Side-chain replacements in a minibinder for a Methylorubrum response regulator

The target is a response regulator transcription factor from Methylorubrum, possibly a single domain of it.

Target sequence: MPLFPSSLIYVVDDDPAVLHSTCFLFESAGHRAVAFASGEACLTAFPGPSPAVVLLDQIMPGLDGIEVFVRLRHLDPRVPVVLVTGHPNPSIRRRAHAAGIFLVEKPLALDDLSGLIAAGRNDRERLWSGEE

Starting binder sequence: MSFEEHIERIERLARRGEYDEFAEAIREFVMDQGREQGLSDEVIEIAMPIVFILYAYSVLKRLQ

The predicted pose of the binder on its target:
């Protein structure tokens, strides 16, 4: 069931399994998903057709997600970006806040969508808590 | 409502199959998360459809 009209979504993650699962999820919901295996690859698509949103993993080799976001803002200052992380901490939260990027933490962000089942036995409070 | 309280509520509603309330709880959680990060309601609403899907899918998949 589509939640809104079909949209173009860019998915950026260095893990091929996460890319596949995430793209499958949004395509099943009626959207078009384009996968990028790195921040650098995603940046080369700009300027171009503007996606409705960029889903951006924080932990990647090379440019991390926040570094990619800063560069995307220069290339397309209005494109919405959501930063996803399975390992939130005060440093990531401060950096995301300073950058003005929406940060998505647990339960969605842990390493990939399929990995959340395995993570259910860990100390969720320490991973989720506002240790701010 | 705290982050943990939101998650517990969402998981409980999903386990019970109360999907109208589940959807509303996810929406409230996304609004609170964005506000805590200093984002305007306008920015949060732009991201809402996508972030909603991410949270909903993750919770439902964990309960399978």
């Amino acid at each position: 069931m589509p939640l809104f009209p079909s949209s173009l979504i860019y998915v950026v993650d260095d893990d091929p399994a996460v890319l596949h699962s995430t793209c499958f999820l949004f395509e099943s919901a009626g959207h078009r998903a384009v996968a990028f295996a790195s921040g650098e690859a995603c940046l080369t698509a700009f300027p171009g057709p503007s996606p409705a949103v960029v889903l951006l993993d924080q932990i990647m080799p090379g440019l991390d997600g926040i570094e990619v976001f800063v560069r995307l803002r220069h290339l397309d200052p209005r494109v919405p970006v959501v930063l996803v992380t399975g390992h939130p901490n005060p440093s990531i939260r401060r950096r995301a806040h300073a950058a003005g990027i929406f940060l998505v933490e647990k339960p969605l962000a842990l390493d990939d969508l399929s990995g959340l089942i395995a993570a259910g036995r860990n100390d969720r409070e320490r991973l989720w808590s506002g240790e701010e | 409502m705290s982050f943990e309280e939101h998650i517990e509520r969402i998981e409980r509603l999903a386990r019970r199959g109360e999907y109208d309330e589940f959807a509303e709880a996810i929406r409230e959680f996304v609004m609170d998360q964005g506000r805590e990060q200093g984002l305007s309601d306008e920015v949060i609403e732009i991201a809402m459809p996508i972030v909603f899907i991410l949270y909903a899918y993750s919770v439902l998949k964990r309960l399978q």

All structures and binding effects described here are computed, not measured.

Step 1. L54->R + A56->P alters the third helix of the starting binder, which has no reliable pose and so no assignable contacts. The pair is predicted to impair binding. The variant cannot be placed either, so contacts offer no explanation, although proline generally disrupts helices.

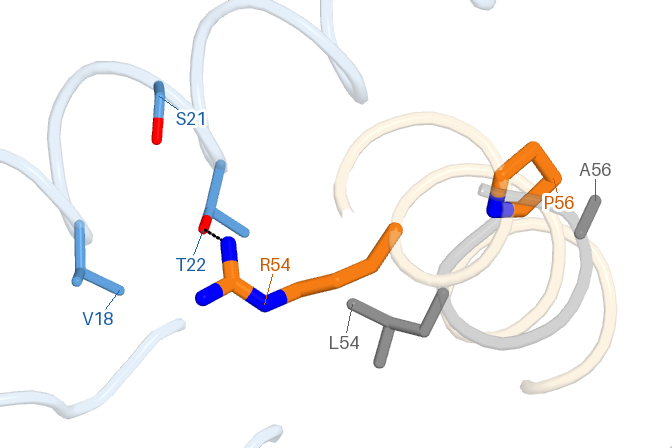
L54->R + A56->P near target V18, S21 and T22, designs superimposed, with old side chains gray, new ones orange and target residues blue. These views use one predicted model apiece and draw its polar contacts as dashes; some don't hold up in repeat predictions, and the text doesn't count them.

Step 2. I50->V shortens a third-helix side chain whose partners are likewise undefined. This design is predicted to bind far better and becomes the baseline. A definite pose emerges, with V50 against target I9, F26 and V53. Valine probably fits a hydrophobic recess that is too tight for isoleucine's extra carbon.

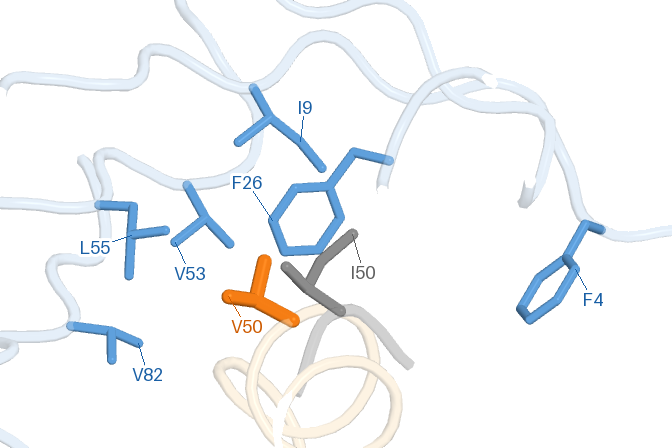
I50->V among target F4, I9, F26, V53, L55 and V82.

Step 3. L39->I changes a binder loop residue lying against target G100, I101 and F102. Predicted binding is essentially unchanged, and leucine stays. Isoleucine keeps only F102, while contacts elsewhere are both gained and lost, perhaps balancing out.

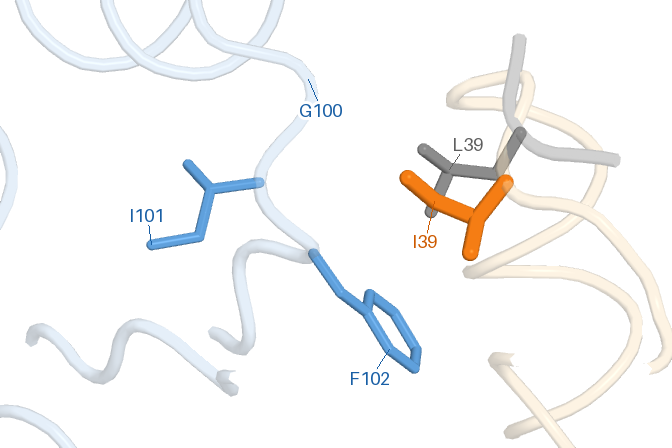
L39->I beside target G100, I101 and F102.

Step 4. S58->D puts an acid in the third helix, where serine has no consistent target partner. The replacement is expected to enhance affinity and joins the baseline. D58 rests against target L108 and hydrogen-bonds to its backbone. The carboxylate plausibly reaches a backbone NH that serine cannot, anchoring this end of the helix.

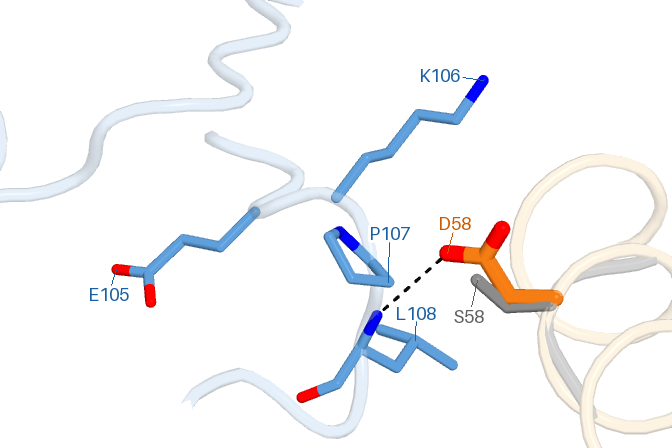
S58->D near target E105, K106, P107 and L108, designs superimposed.

Step 5. V30->I enlarges a second-helix residue that contacts target F102. The model predicts worse binding. I30 still meets F102, but the binder shifts, and its L39 leaves target G100 and I101 while its M48 leaves target F4. The added carbon may wedge apart surfaces that already fit.

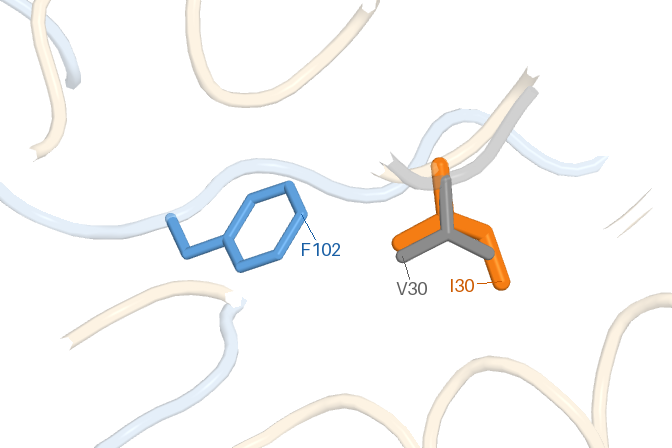
V30->I against target F102, designs superimposed.

Step 6. L54->R, this time alone, replaces a leucine nestled against target F26, L55 and V104. It is predicted to impair binding severely. No dependable pose remains, probably because a charged group would have to shed its water in a hydrophobic patch that offers no compensating partner.

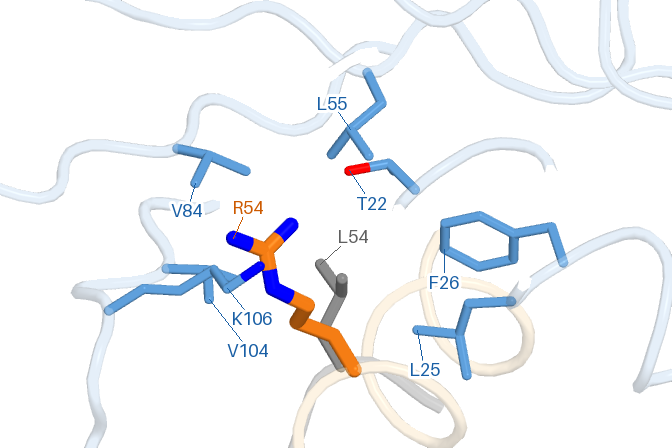
L54->R with target T22, L25, F26, L55, V84, V104 and K106, designs superimposed.

Step 7. E36->R reverses the charge of a second-helix residue with no lasting target contact. Expected affinity stays about level, and the baseline keeps glutamate. Arginine finds no partner either, suggesting that this position faces solvent.

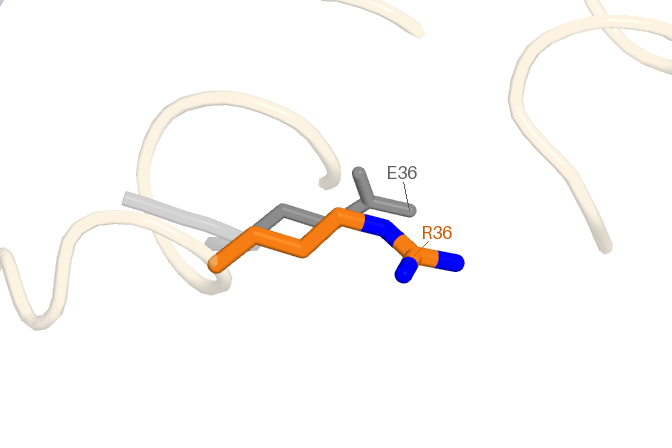
E36->R, with no target residue close enough to be drawn.

Step 8. Q33->L + V50->A changes a second-helix glutamine that grazes target F102 and the valine seated on target I9, F26 and V53. The variant is predicted to bind much worse. L33 engages F102, but A50 retains only F26, and the displaced binder loses contacts with target I101, V104 and L108. An underfilled recess is a likely cause, though the two effects cannot be separated.

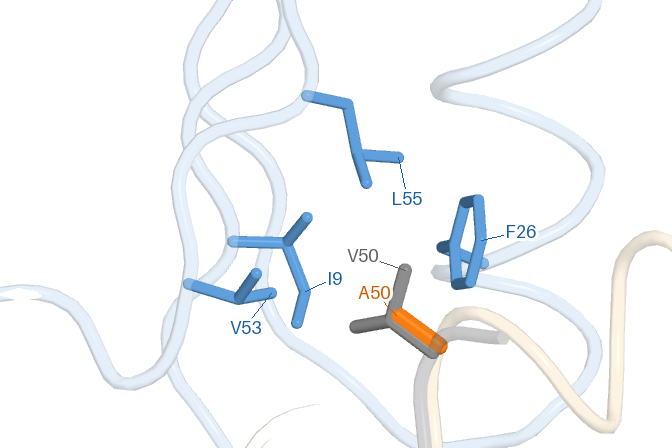
V50->A among target I9, F26, V53 and L55, designs superimposed.

Step 9. P49->W + D58->Q replaces a third-helix proline touching target F4 and the aspartate bonded to the backbone of target L108. Together they are expected to reduce affinity sharply. The binder no longer adopts a clear pose. Tryptophan may be too bulky, or neutral glutamine may be a poorer anchor, and this step cannot distinguish them.

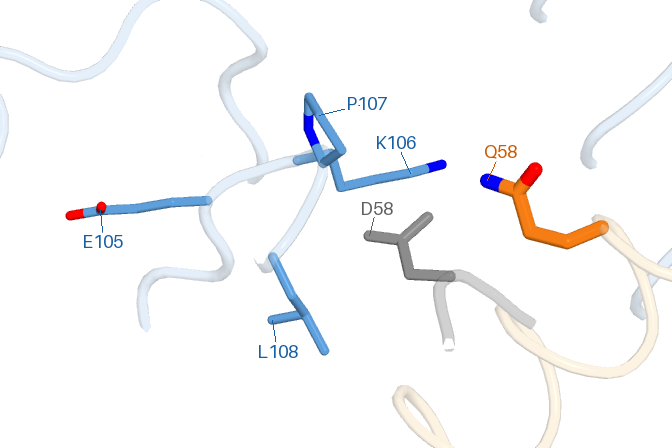
D58->Q near target E105, K106, P107 and L108, designs superimposed.

Step 10. F3->L + I44->R alters a first-helix phenylalanine on target L108 and L113 and a third-helix isoleucine on target F102. Binding is predicted to be greatly impaired, and the pose becomes uncertain. Two separate hydrophobic contacts are disturbed, one by a smaller side chain and one by a charge, so either could be responsible.

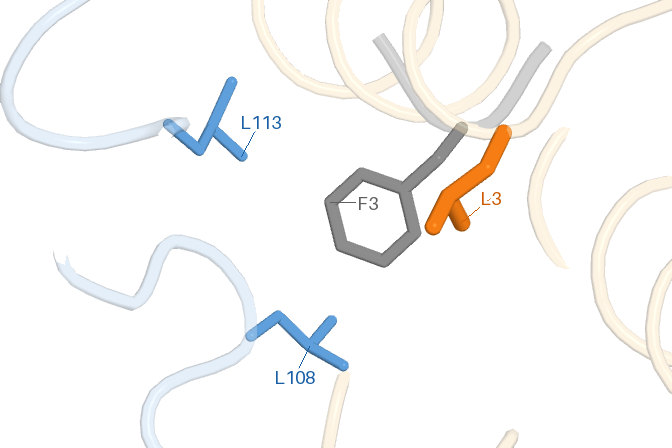
F3->L beside target L108 and L113, designs superimposed.

Step 11. A47->M + I53->S changes two third-helix residues, the alanine touching target F102 and the isoleucine covering target L25, F26 and A29. The prediction is for far worse binding. M47 extends to target P80 and V82, but S53 only brushes L25 and F26, and binder Q37 and L39 lose contacts. Uncovering the target's hydrophobic helix face may be costly, although crowding by methionine is also possible.

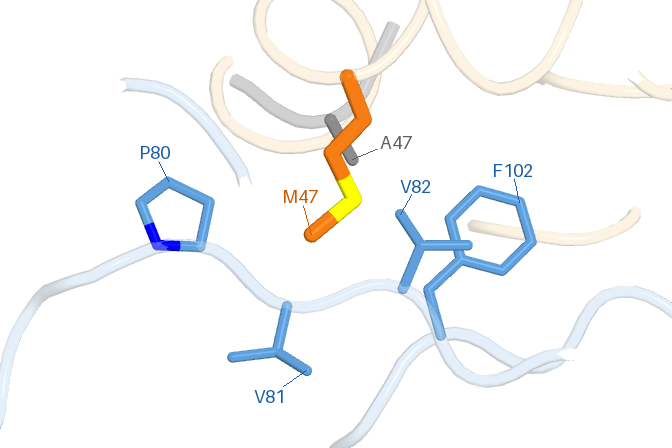
A47->M with target P80, V81, V82 and F102.

Step 12. L39->V + L54->W shrinks the loop residue on target G100, I101 and F102 and enlarges the helix residue on target F26, L55 and V104. This combination is expected to reduce affinity greatly, leaving no trustworthy pose. Tryptophan may overfill the space that leucine occupies, but valine's shorter reach could also contribute.

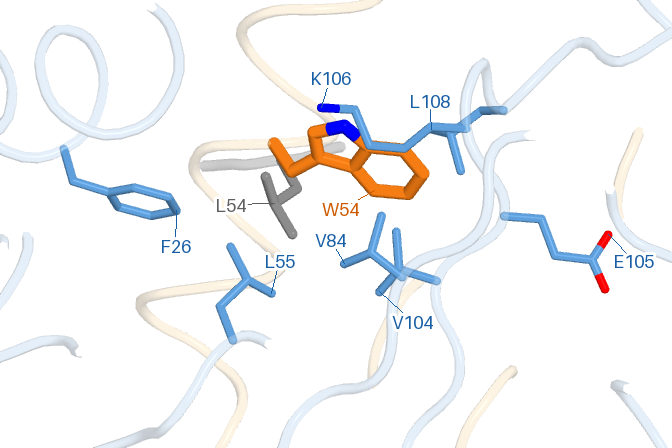
L54->W with target F26, L55, V84, V104, E105, K106 and L108, designs superimposed.

Step 13. Q33->Y places an aromatic ring where glutamine just skims target F102. The design is predicted to bind far worse. Y33 lies on target F102 and V104 and hydrogen-bonds to the backbone of L103 and E105, yet the binder moves, separating its I44 from F102 and its L54 from V104. The ring seems to win its contacts at the expense of the third helix.

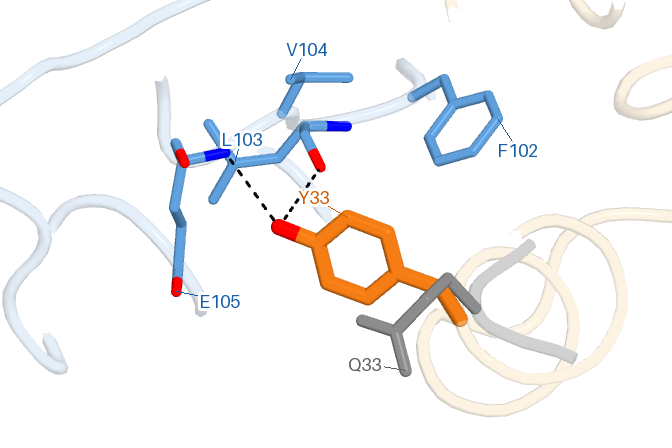
Q33->Y along target F102, L103, V104 and E105.

Step 14. Y19->L + A47->T replaces a second-helix tyrosine with no regular target contact and the alanine next to target F102. The pair is predicted to improve binding, and both replacements enter the baseline. L19 meets target L127, while T47 settles on target V82 in place of F102. Either may help by adding modest nonpolar contact, but neither is tested alone.

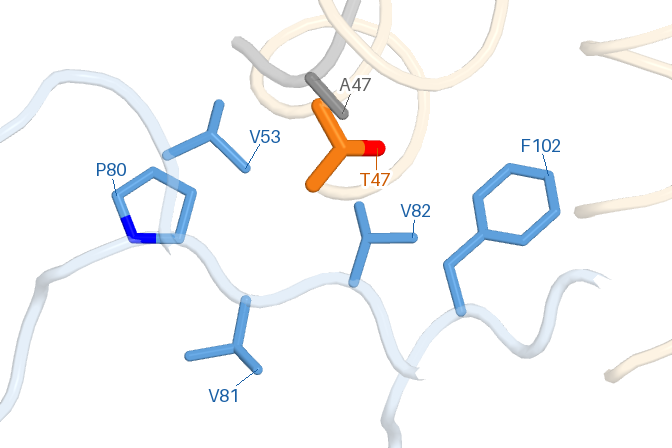
A47->T with target V53, P80, V81, V82 and F102.

Step 15. Q37->E turns a second-helix amide into an acid. The glutamine lies against target F102 and L103, hydrogen-bonds to the L103 backbone, and bonds to target H97 through its own backbone. The replacement is expected to reduce affinity drastically. E37 keeps only the H97 bond, and the shifted binder loses contacts with target L55 and L108. Glutamine probably donates a hydrogen bond to a backbone carbonyl, which a carboxylate cannot do.

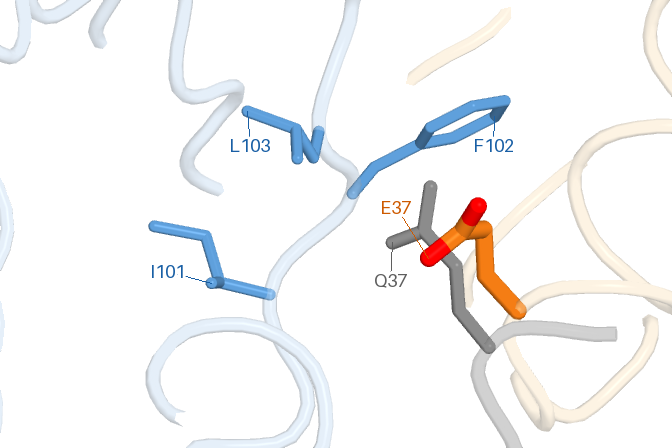
Q37->E beside target I101, F102 and L103.

Step 16. P49->T replaces the proline, which in this baseline only lightly touches target F26 and H31. Binding is predicted to be much worse, with no well-defined pose. Such slight contacts do not explain the loss, and proline may instead matter for the shape of the third helix.

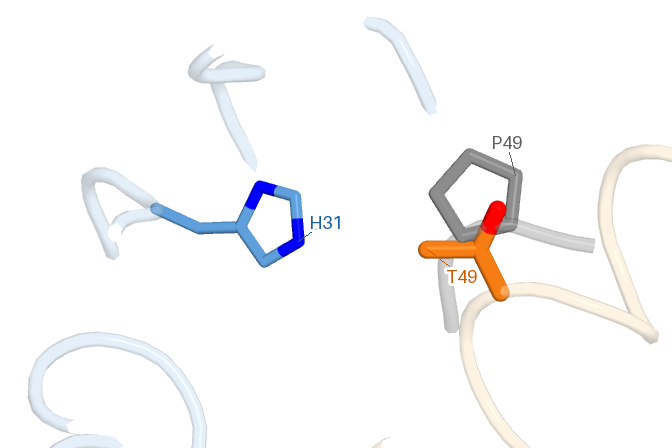
P49->T near target H31, designs superimposed.

Step 17. G17->F + Y55->L changes a binder loop glycine at the fringe of target L127 and a third-helix tyrosine resting on target V104 and L108. These replacements are predicted to impair binding, so the baseline stands. F17 finds no steady partner, and the new leucine merely grazes V104. The binder shifts, losing the F3 contact and D58 hydrogen bond with target L108. Tyrosine's reach may support that region, though loss of the flexible glycine could also matter.

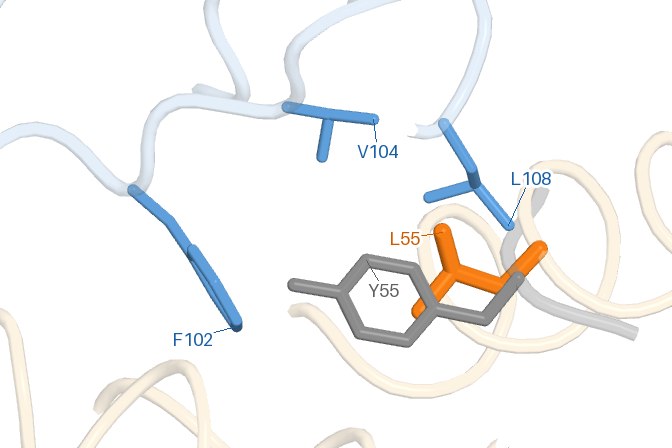
Y55->L with target F102, V104 and L108.

The best design is the baseline from step 14, carrying Y19->L + A47->T + I50->V + S58->D. It has a confidently modelled interface and is predicted to bind far better than the start.

Final binder sequence: MSFEEHIERIERLARRGELDEFAEAIREFVMDQGREQGLSDEVIEITMPVVFILYAYDVLKRLQ

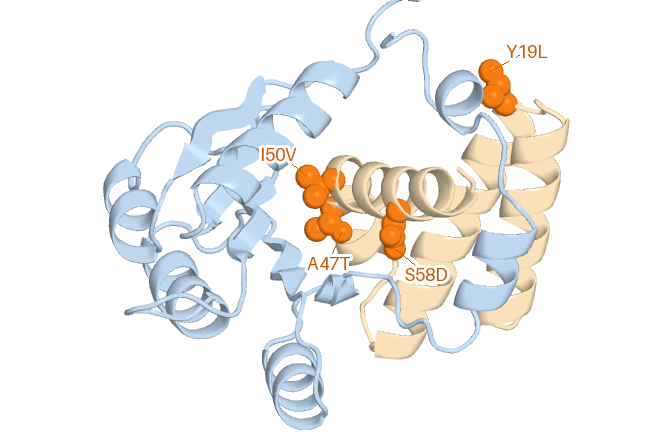
The final complex, with the target pale blue, the binder pale orange and side chains that differ from the start as orange spheres.

Against this target, the predictions favor a helix bearing closely sized hydrophobic side chains. Binder position 50 suits valine, which contacts target I9, F26, V53, L55 and V82, and position 54 suits leucine against target F26, L55 and V104. Paired replacements give less certain support to I53 on the target's L25, F26 and A29, to F3 and Y55 on target L108, and to T47 and L19 on target V82 and L127. Around target F102, the preferred designs keep aliphatic residues at binder positions 30, 39 and 44, with either leucine or isoleucine tolerated at 39.

Two polar binder residues appear to secure this packing by bonding to the target's backbone: Q37 at L103 and D58 at L108. The predictions also favor keeping proline at 49, while position 36 accepts either charge. They argue against arginine at 54, an acid at 37, and extra bulk at 30, 33 or 50, since even a side chain that gains contacts can push the rest of the binder out of place.